# Designing a minibinder for an Aquimarina DUF4468 domain-containing protein

Target, possibly one domain of the protein: MKKIMLVFVALIISCSSKPEKIPLNEISEDLKWAADETAKNIIEFCNNEKALDEFNLRSSTKSKLQKGAGKYLLTCILYSTEVTDIQLGNLYRVNKLKGNIKRFKYKLDIASVNYDIMELHLDLNSNKFIANYTIHGKQKDGKWVSVLDKLELEARKFMKNLN

Starting 72-residue binder: MDDDDEEYLAAIREMFDAMLDKFGSNLDPEKREYARKRFDKFEKTPIFRRNFRDFGPDDLLFVFAAIIISLQ

Computed backbone of the complex, before any changes:
């Protein structure tokens, strides 16, 4: 009874709380290369046309300014305002997400007033196209947020309060 | 870049300046100058240079808002 109950609790926690971790040595060389190149391009595309072209090759959505706040716009605003000297660090984790999407987590080497630690989360689908990306930041209070989502939310609040 | 493109870019810049005058009036002169410099930097990015023809007033207002918030 206790052994079965312990296994049951572990299964529930696994299914409902954390994405499955994929050991780094189980990532194929082709997939790792695609993730590393895409991550480099996300860091560089605001100032480098080749990086933008290569980023677009993996995007299912063309790199357009869309709907007032395309993620590319937010990224370039972030790189010009809240952070300086951003550089790609090490891939330290890969998670399996729903829909055969894999989330690659990279450390970022960055100087920021508002965040103690920052990292890039890059989601690739099974065809190695970008399903999503964001930049996560650890705030001074120790909580992690999506820096891009926070910037978008605060900017939209500002826009709503203009009268 | 043709004459129509330069006209459109000039209109975008004029609109940003108008937003800064209307909504940035509480900023001290140093912060207003930094806001303009940050927008000038954004205009030089490949993403903007390739897509500015799709850039409308709502897009500009969003860029303005994000810049103002980031200045503290």

The target site is mostly helical, with hydrophobic residues such as L73, I77 and F158 alongside charged ones such as E49, D53 and R156. All structures and changes in binding described here are computed, not measured.

Each round makes replacements in the parent sequence, the best binder so far, which stays the same unless an update is stated.

## Round 1: F62Q + S70H

Binder F62 nestles among target L73, L74, A155 and M159; binder S70 grazes target T81 and E82. Is F62Q + S70H deleterious to binding?

Prediction: Yes, severely. The binder cannot be placed reliably, so contacts offer no explanation, though losing a hydrophobic anchor is plausible.

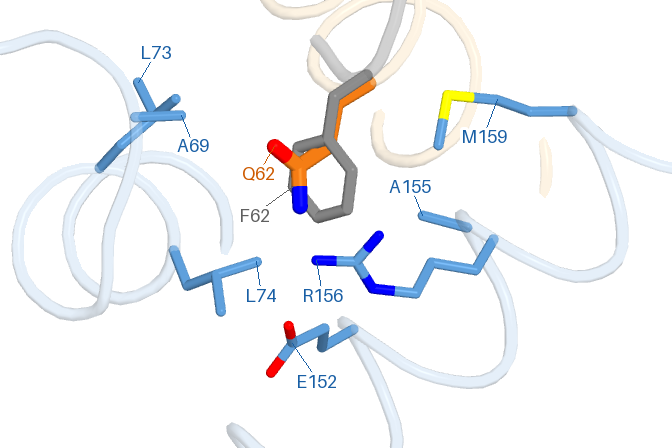
F62Q, with the old side chain gray, the new one orange, and target residues including L74 and M159 blue. Dashes in these pictures mark polar contacts in a single prediction; the discussion ignores those that don't recur across predictions.

## Round 2: R38Y + F62L

Binder R38 touches target T81, while binder F62 occupies its hydrophobic patch. Does R38Y + F62L hurt or help binding?

Prediction: Neither. The tyrosine hydrogen-bonds to target T81's backbone. The leucine still meets target L74 and M159, suggesting that an aromatic ring is dispensable there.

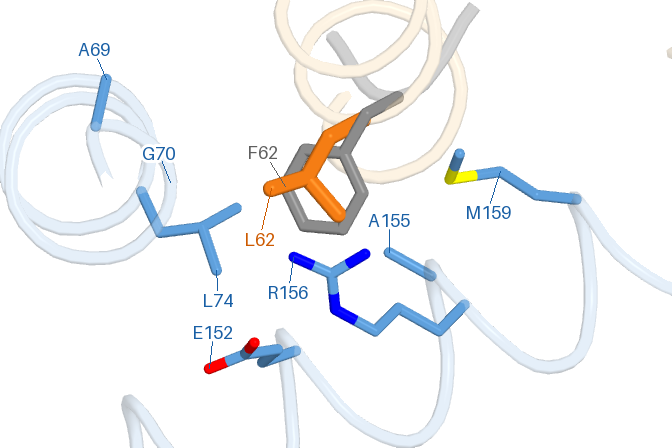
F62L beside target L74, R156 and M159.

## Round 3: T45V + F62E

Binder T45 rests on target C46, and binder F62's neighbours include target E152. Does T45V + F62E gain affinity?

Prediction: No, it reduces affinity. The glutamate forms a salt bridge with target R156, but repulsion from target E152 and lost hydrophobic packing may outweigh it. The valine only grazes target C46.

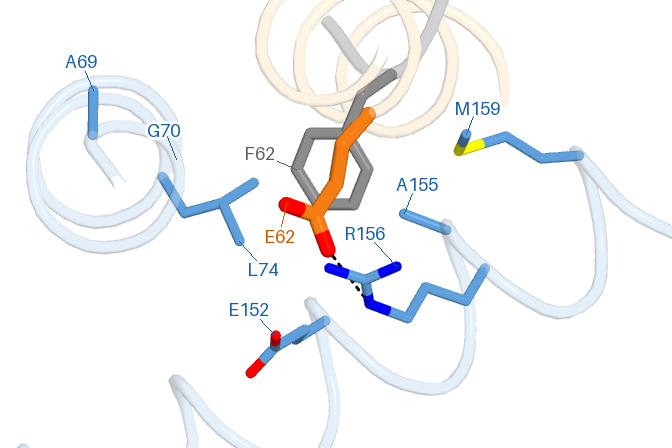
F62E beside target L74, E152 and R156.

## Round 4: R38Y + I47L

Binder R38 meets target T81; binder I47 sits among target F45, L52, L65, Y72 and C76. Would R38Y + I47L make the complex more or less stable?

Prediction: More stable, and both enter the parent sequence. The tyrosine stays against target T81. The leucine trades target F45 and L52 for L73, perhaps because its branching fits better, though its effect is not isolated.

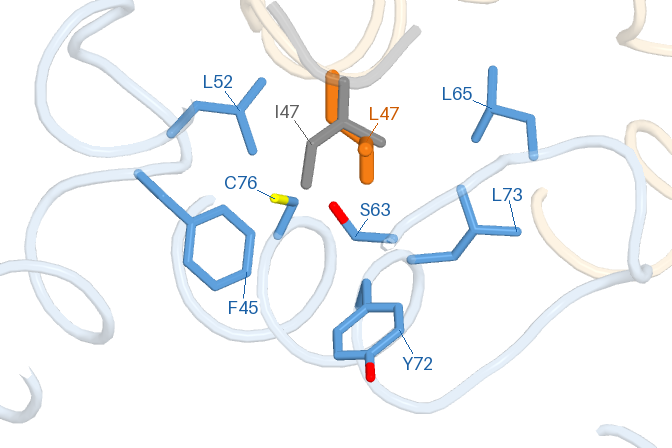
I47L among target L65, Y72, L73 and C76.

## Round 5: Y38R + D54P

Binder Y38 and D54 touch target T81 and Q66, respectively. What is the verdict on Y38R + D54P?

Prediction: Very unfavourable; binding drops sharply. The arginine hydrogen-bonds to target S80's backbone, but the proline makes no lasting contact and may distort its helix.

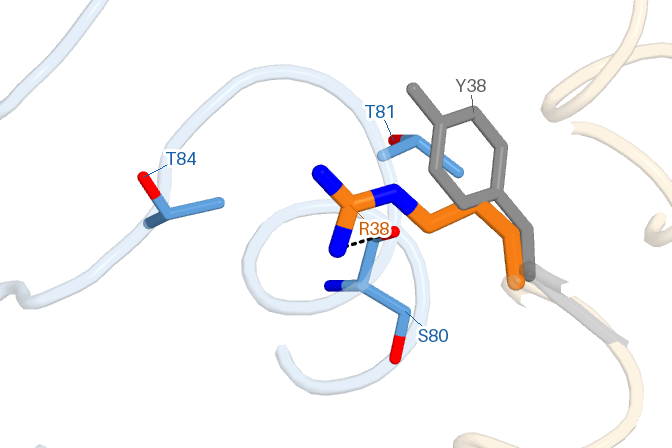
Y38R near target S80 and T81.

## Round 6: Y38H + P46K + D59E + A65S

Binder Y38 touches target T81, P46 target C46 through E49, D59 target G68, and A65 target A155 and F158. What do these replacements do to affinity?

Prediction: They lower it greatly. The histidine and lysine gain hydrogen bonds to the target backbone, the serine keeps its partners, and the glutamate disengages. The contacts single out no cause.

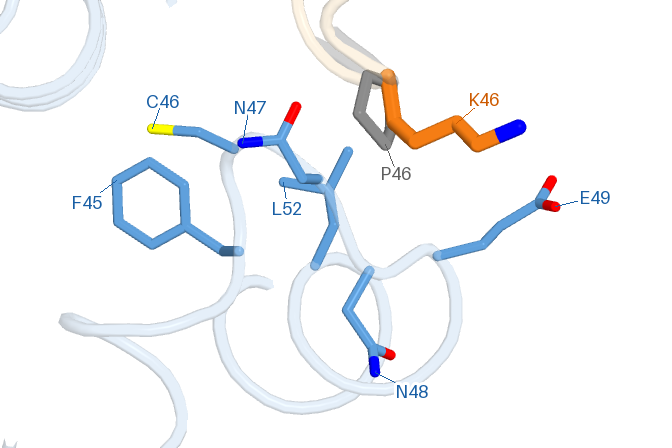
P46K beside target C46, N47 and E49.

## Round 7: P46K + N51L

Binder P46 lies along target C46 through E49, and binder N51 against target L65. Is P46K + N51L deleterious?

Prediction: No, it is advantageous, and both join the parent sequence. Unlike proline, lysine has a backbone NH, probably enabling its new backbone hydrogen bond with target C46. The leucine plausibly suits hydrophobic target L65 better than asparagine.

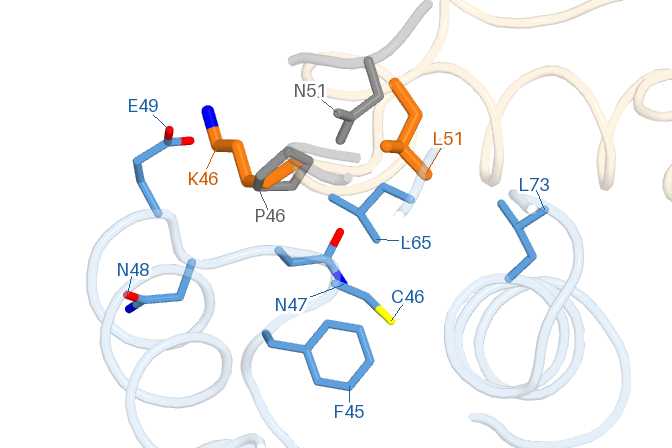
P46K + N51L with target C46, N47 and L65.

## Round 8: L51V + F64W + A66W + I68M

Binder L51 meets target L65, F64 and I68 share target F158, and A66 faces target I77 and L151. Do these replacements hurt or help binding?

Prediction: They hurt badly, leaving no dependable model of the complex. Tryptophan may overcrowd the alanine's space, but the others could contribute.

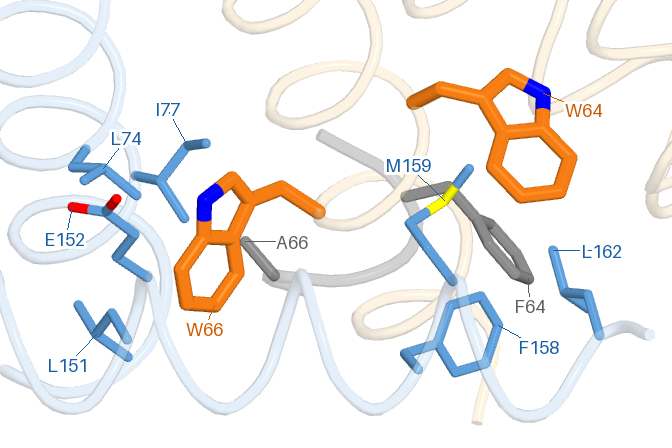
A66W + F64W near target I77, L151 and F158.

## Round 9: R50K + L61I

Binder R50 forms salt bridges with target E49 and D53; binder L61 touches target M159 and L162. Does R50K + L61I improve affinity?

Prediction: No, affinity falls steeply. The lysine pairs only with target D53, and the isoleucine loses target L162. Arginine's broad charged group may span the acids better.

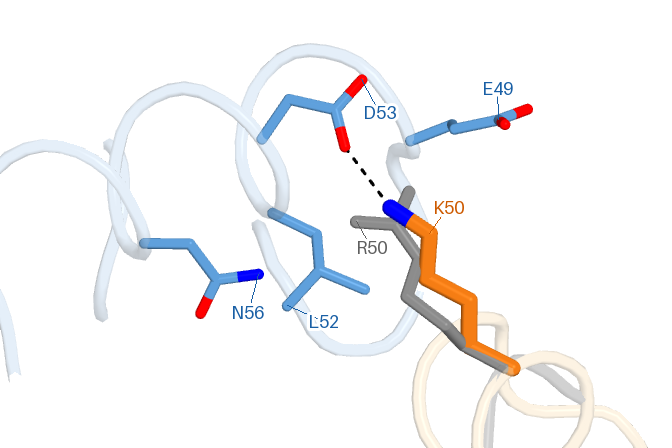
R50K near target E49, L52 and D53.

## Round 10: Y38R + F42Y + K46M + L61M

Binder Y38 touches target T81, F42 target L73, C76 and I77, K46 the target's C46 loop, and L61 target M159 and L162. Would these replacements leave the complex more or less stable?

Prediction: Far less stable. Binder M46 and R38 add contacts, but binder Y42 loses target L73 and binder M61 scarcely reaches its partners. Weakened hydrophobic packing may outweigh the gains.

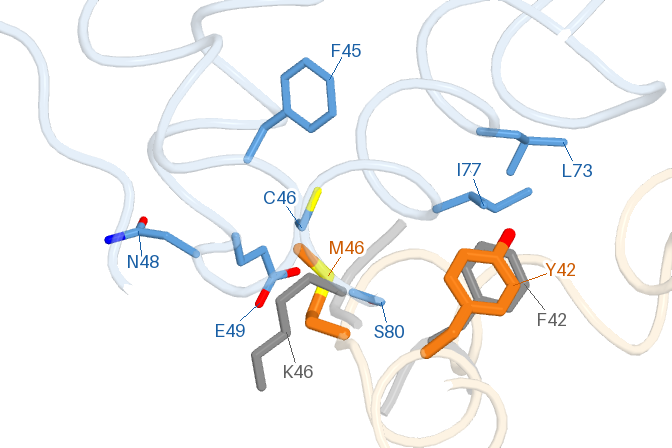
K46M + F42Y with target C46, L73 and I77.

## Round 11: Y38H + L51K + D59M + I69K

Binder Y38 meets target T81, L51 target L65, and I69 target L151, E154 and F158; binder D59 grazes target A69. What verdict do these replacements earn?

Prediction: Strongly unfavourable for binding, with no trustworthy bound arrangement. Placing charged lysines against hydrophobic surfaces is one possible cause.

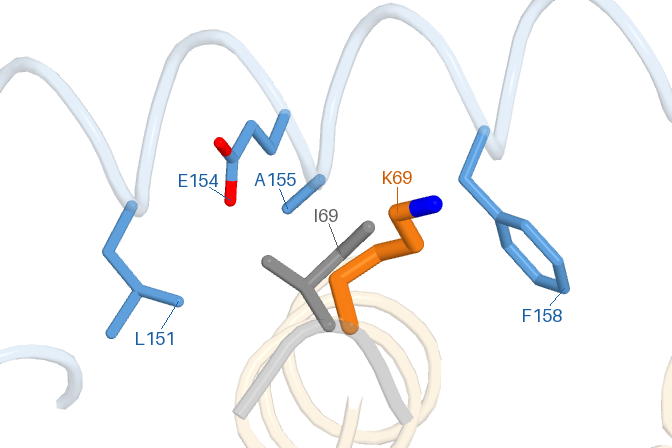
I69K near target L151, E154 and F158.

## Round 12: F23Y + R50N

Binder F23 touches target L162, while binder R50 bridges target E49 and D53. What does F23Y + R50N do to affinity?

Prediction: It lowers it. The tyrosine adds contacts with target F158 and N163, but the short, neutral asparagine disengages. Lost salt bridges probably dominate.

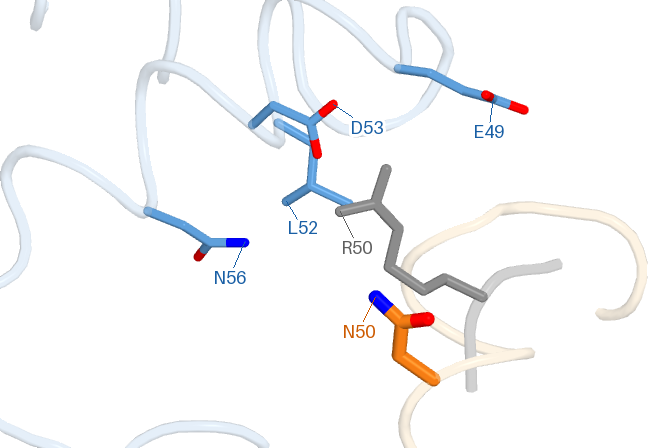
R50N near target E49 and D53.

## Round 13: F23D + F55L + A65S + S70T

Binder F23 touches target L162, F55 target L73, and A65 target A155, F158 and M159; binder S70 hydrogen-bonds to target T81 and E82. Are these replacements deleterious?

Prediction: No, they are advantageous, and all pass into the parent sequence. The serine stays on target A155 and F158, and the threonine keeps its neighbours without the hydrogen bonds. The aspartate disengages and the leucine nearly does, while binder M19 gains target F158 and L162, and binder L51 gains target L73. This repacking may explain the benefit.

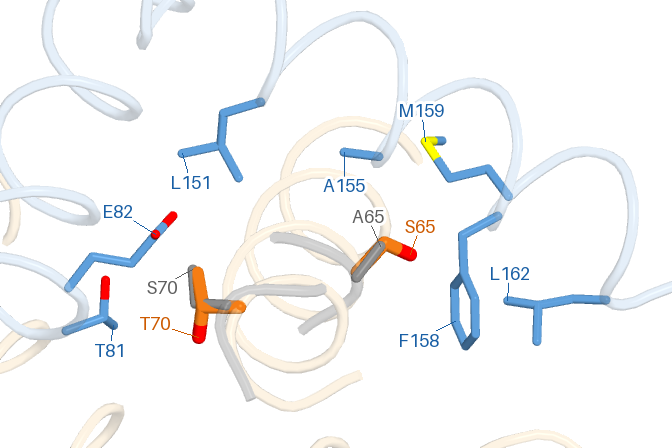
S70T + A65S with target T81, E82, A155 and F158.

## Round 14: P57L + D59E

Binder P57 and D59 make no persistent target contact. Does P57L + D59E hurt or help binding?

Prediction: Neither. The new residues also stay clear of the target, which probably explains the tolerance, although binder L61 loses its contacts.

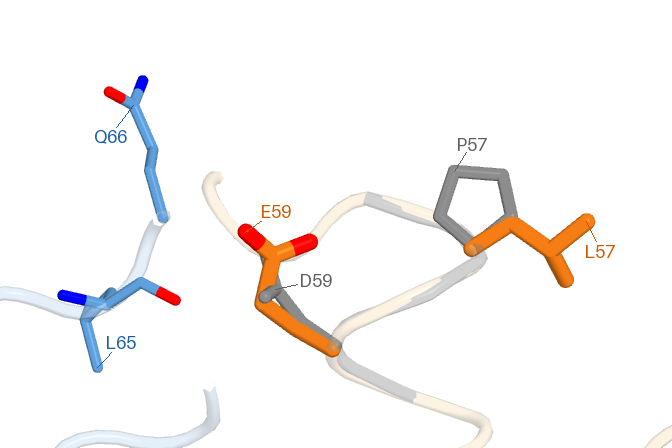
D59E + P57L shown with target L65 and Q66.

## Round 15: P29D + I69T

Binder P29 has no steady partner; binder I69 leans on target E154 and F158. Does P29D + I69T gain affinity?

Prediction: No, affinity is essentially unchanged. The aspartate stays unengaged, and the threonine keeps isoleucine's partners, perhaps through its similar branching.

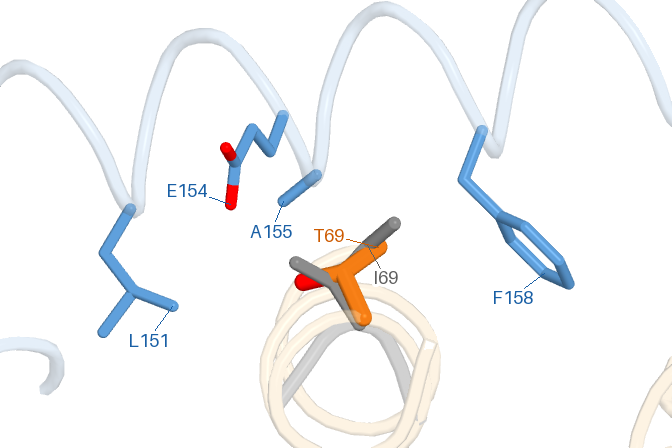
I69T beside target E154 and F158.

## Round 16: Y38I + F42M

Binder Y38 rests on target T81, and binder F42 on target L73, C76 and I77. Would Y38I + F42M make the complex more or less stable?

Prediction: Much less stable. Both positions keep their partners, so their contacts do not explain the drop. The rings may brace neighbouring residues, since binder K46 and V63 lose packing.

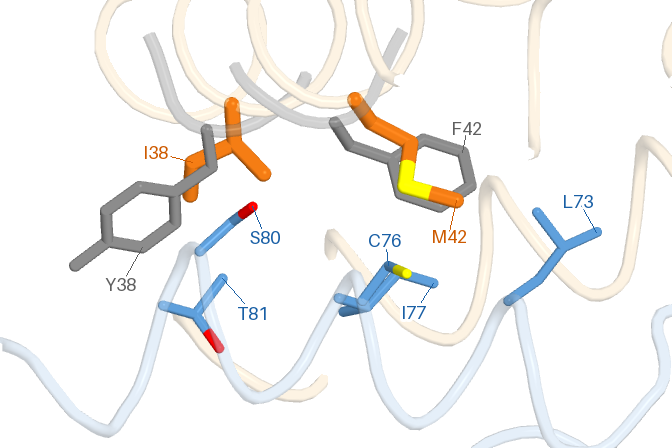
F42M + Y38I against target L73, I77 and T81.

## Round 17: D58E + F62L

Binder D58 brushes target M159; binder F62 contacts target L74, E152, A155, R156 and M159. What is the verdict on D58E + F62L?

Prediction: Neutral; binding is flat despite a new salt bridge from the glutamate to target R156. The leucine retains most of the ring's partners, again suggesting that hydrophobic bulk suffices.

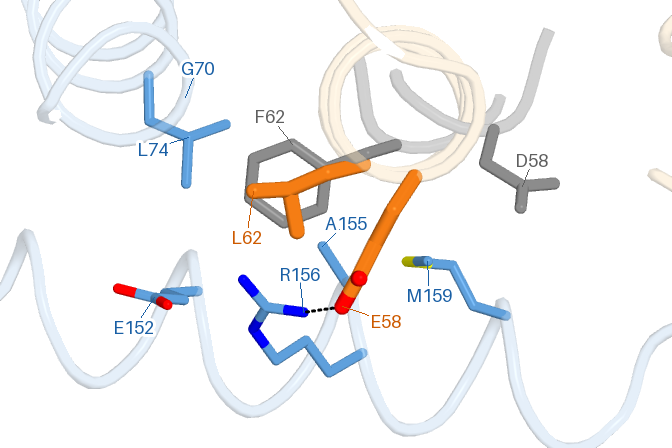
F62L + D58E near target L74, R156 and M159.

## The resulting binder

The best design comes from round 13 and is predicted to bind far better than the start. It carries F23D + R38Y + P46K + I47L + N51L + F55L + A65S + S70T.

Final sequence: MDDDDEEYLAAIREMFDAMLDKDGSNLDPEKREYARKYFDKFEKTKLFRRLFRDLGPDDLLFVFSAIIITLQ

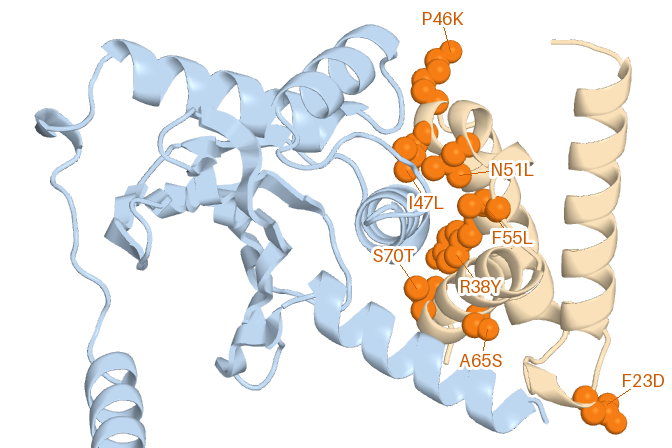
The final complex, with the target pale blue, the binder pale orange and side chains changed from the start as orange spheres.

## What does this target want from a binder?

The predictions favor a broad hydrophobic face, although combined replacements make each position's role an inference. Binder F42, L47 and L51 cover the surface around target L73. Binder position 62 accepts phenylalanine or leucine against target L74 and M159, while binder M19, I68 and I69 surround target F158.

Around that face, they favor binder tyrosine at 38, arginine at 50 for target E49 and D53, and a backbone NH at 46 for target C46. Binder positions 65 and 66 stay small, and 69 tolerates threonine.

The predictions argue against polar or acidic residues at binder position 62, lysines at 51 and 69, tryptophan at 66, proline at 54, shortening R50, and removing the rings at 38 and 42. Extra polar contacts alone do not guarantee better predicted binding.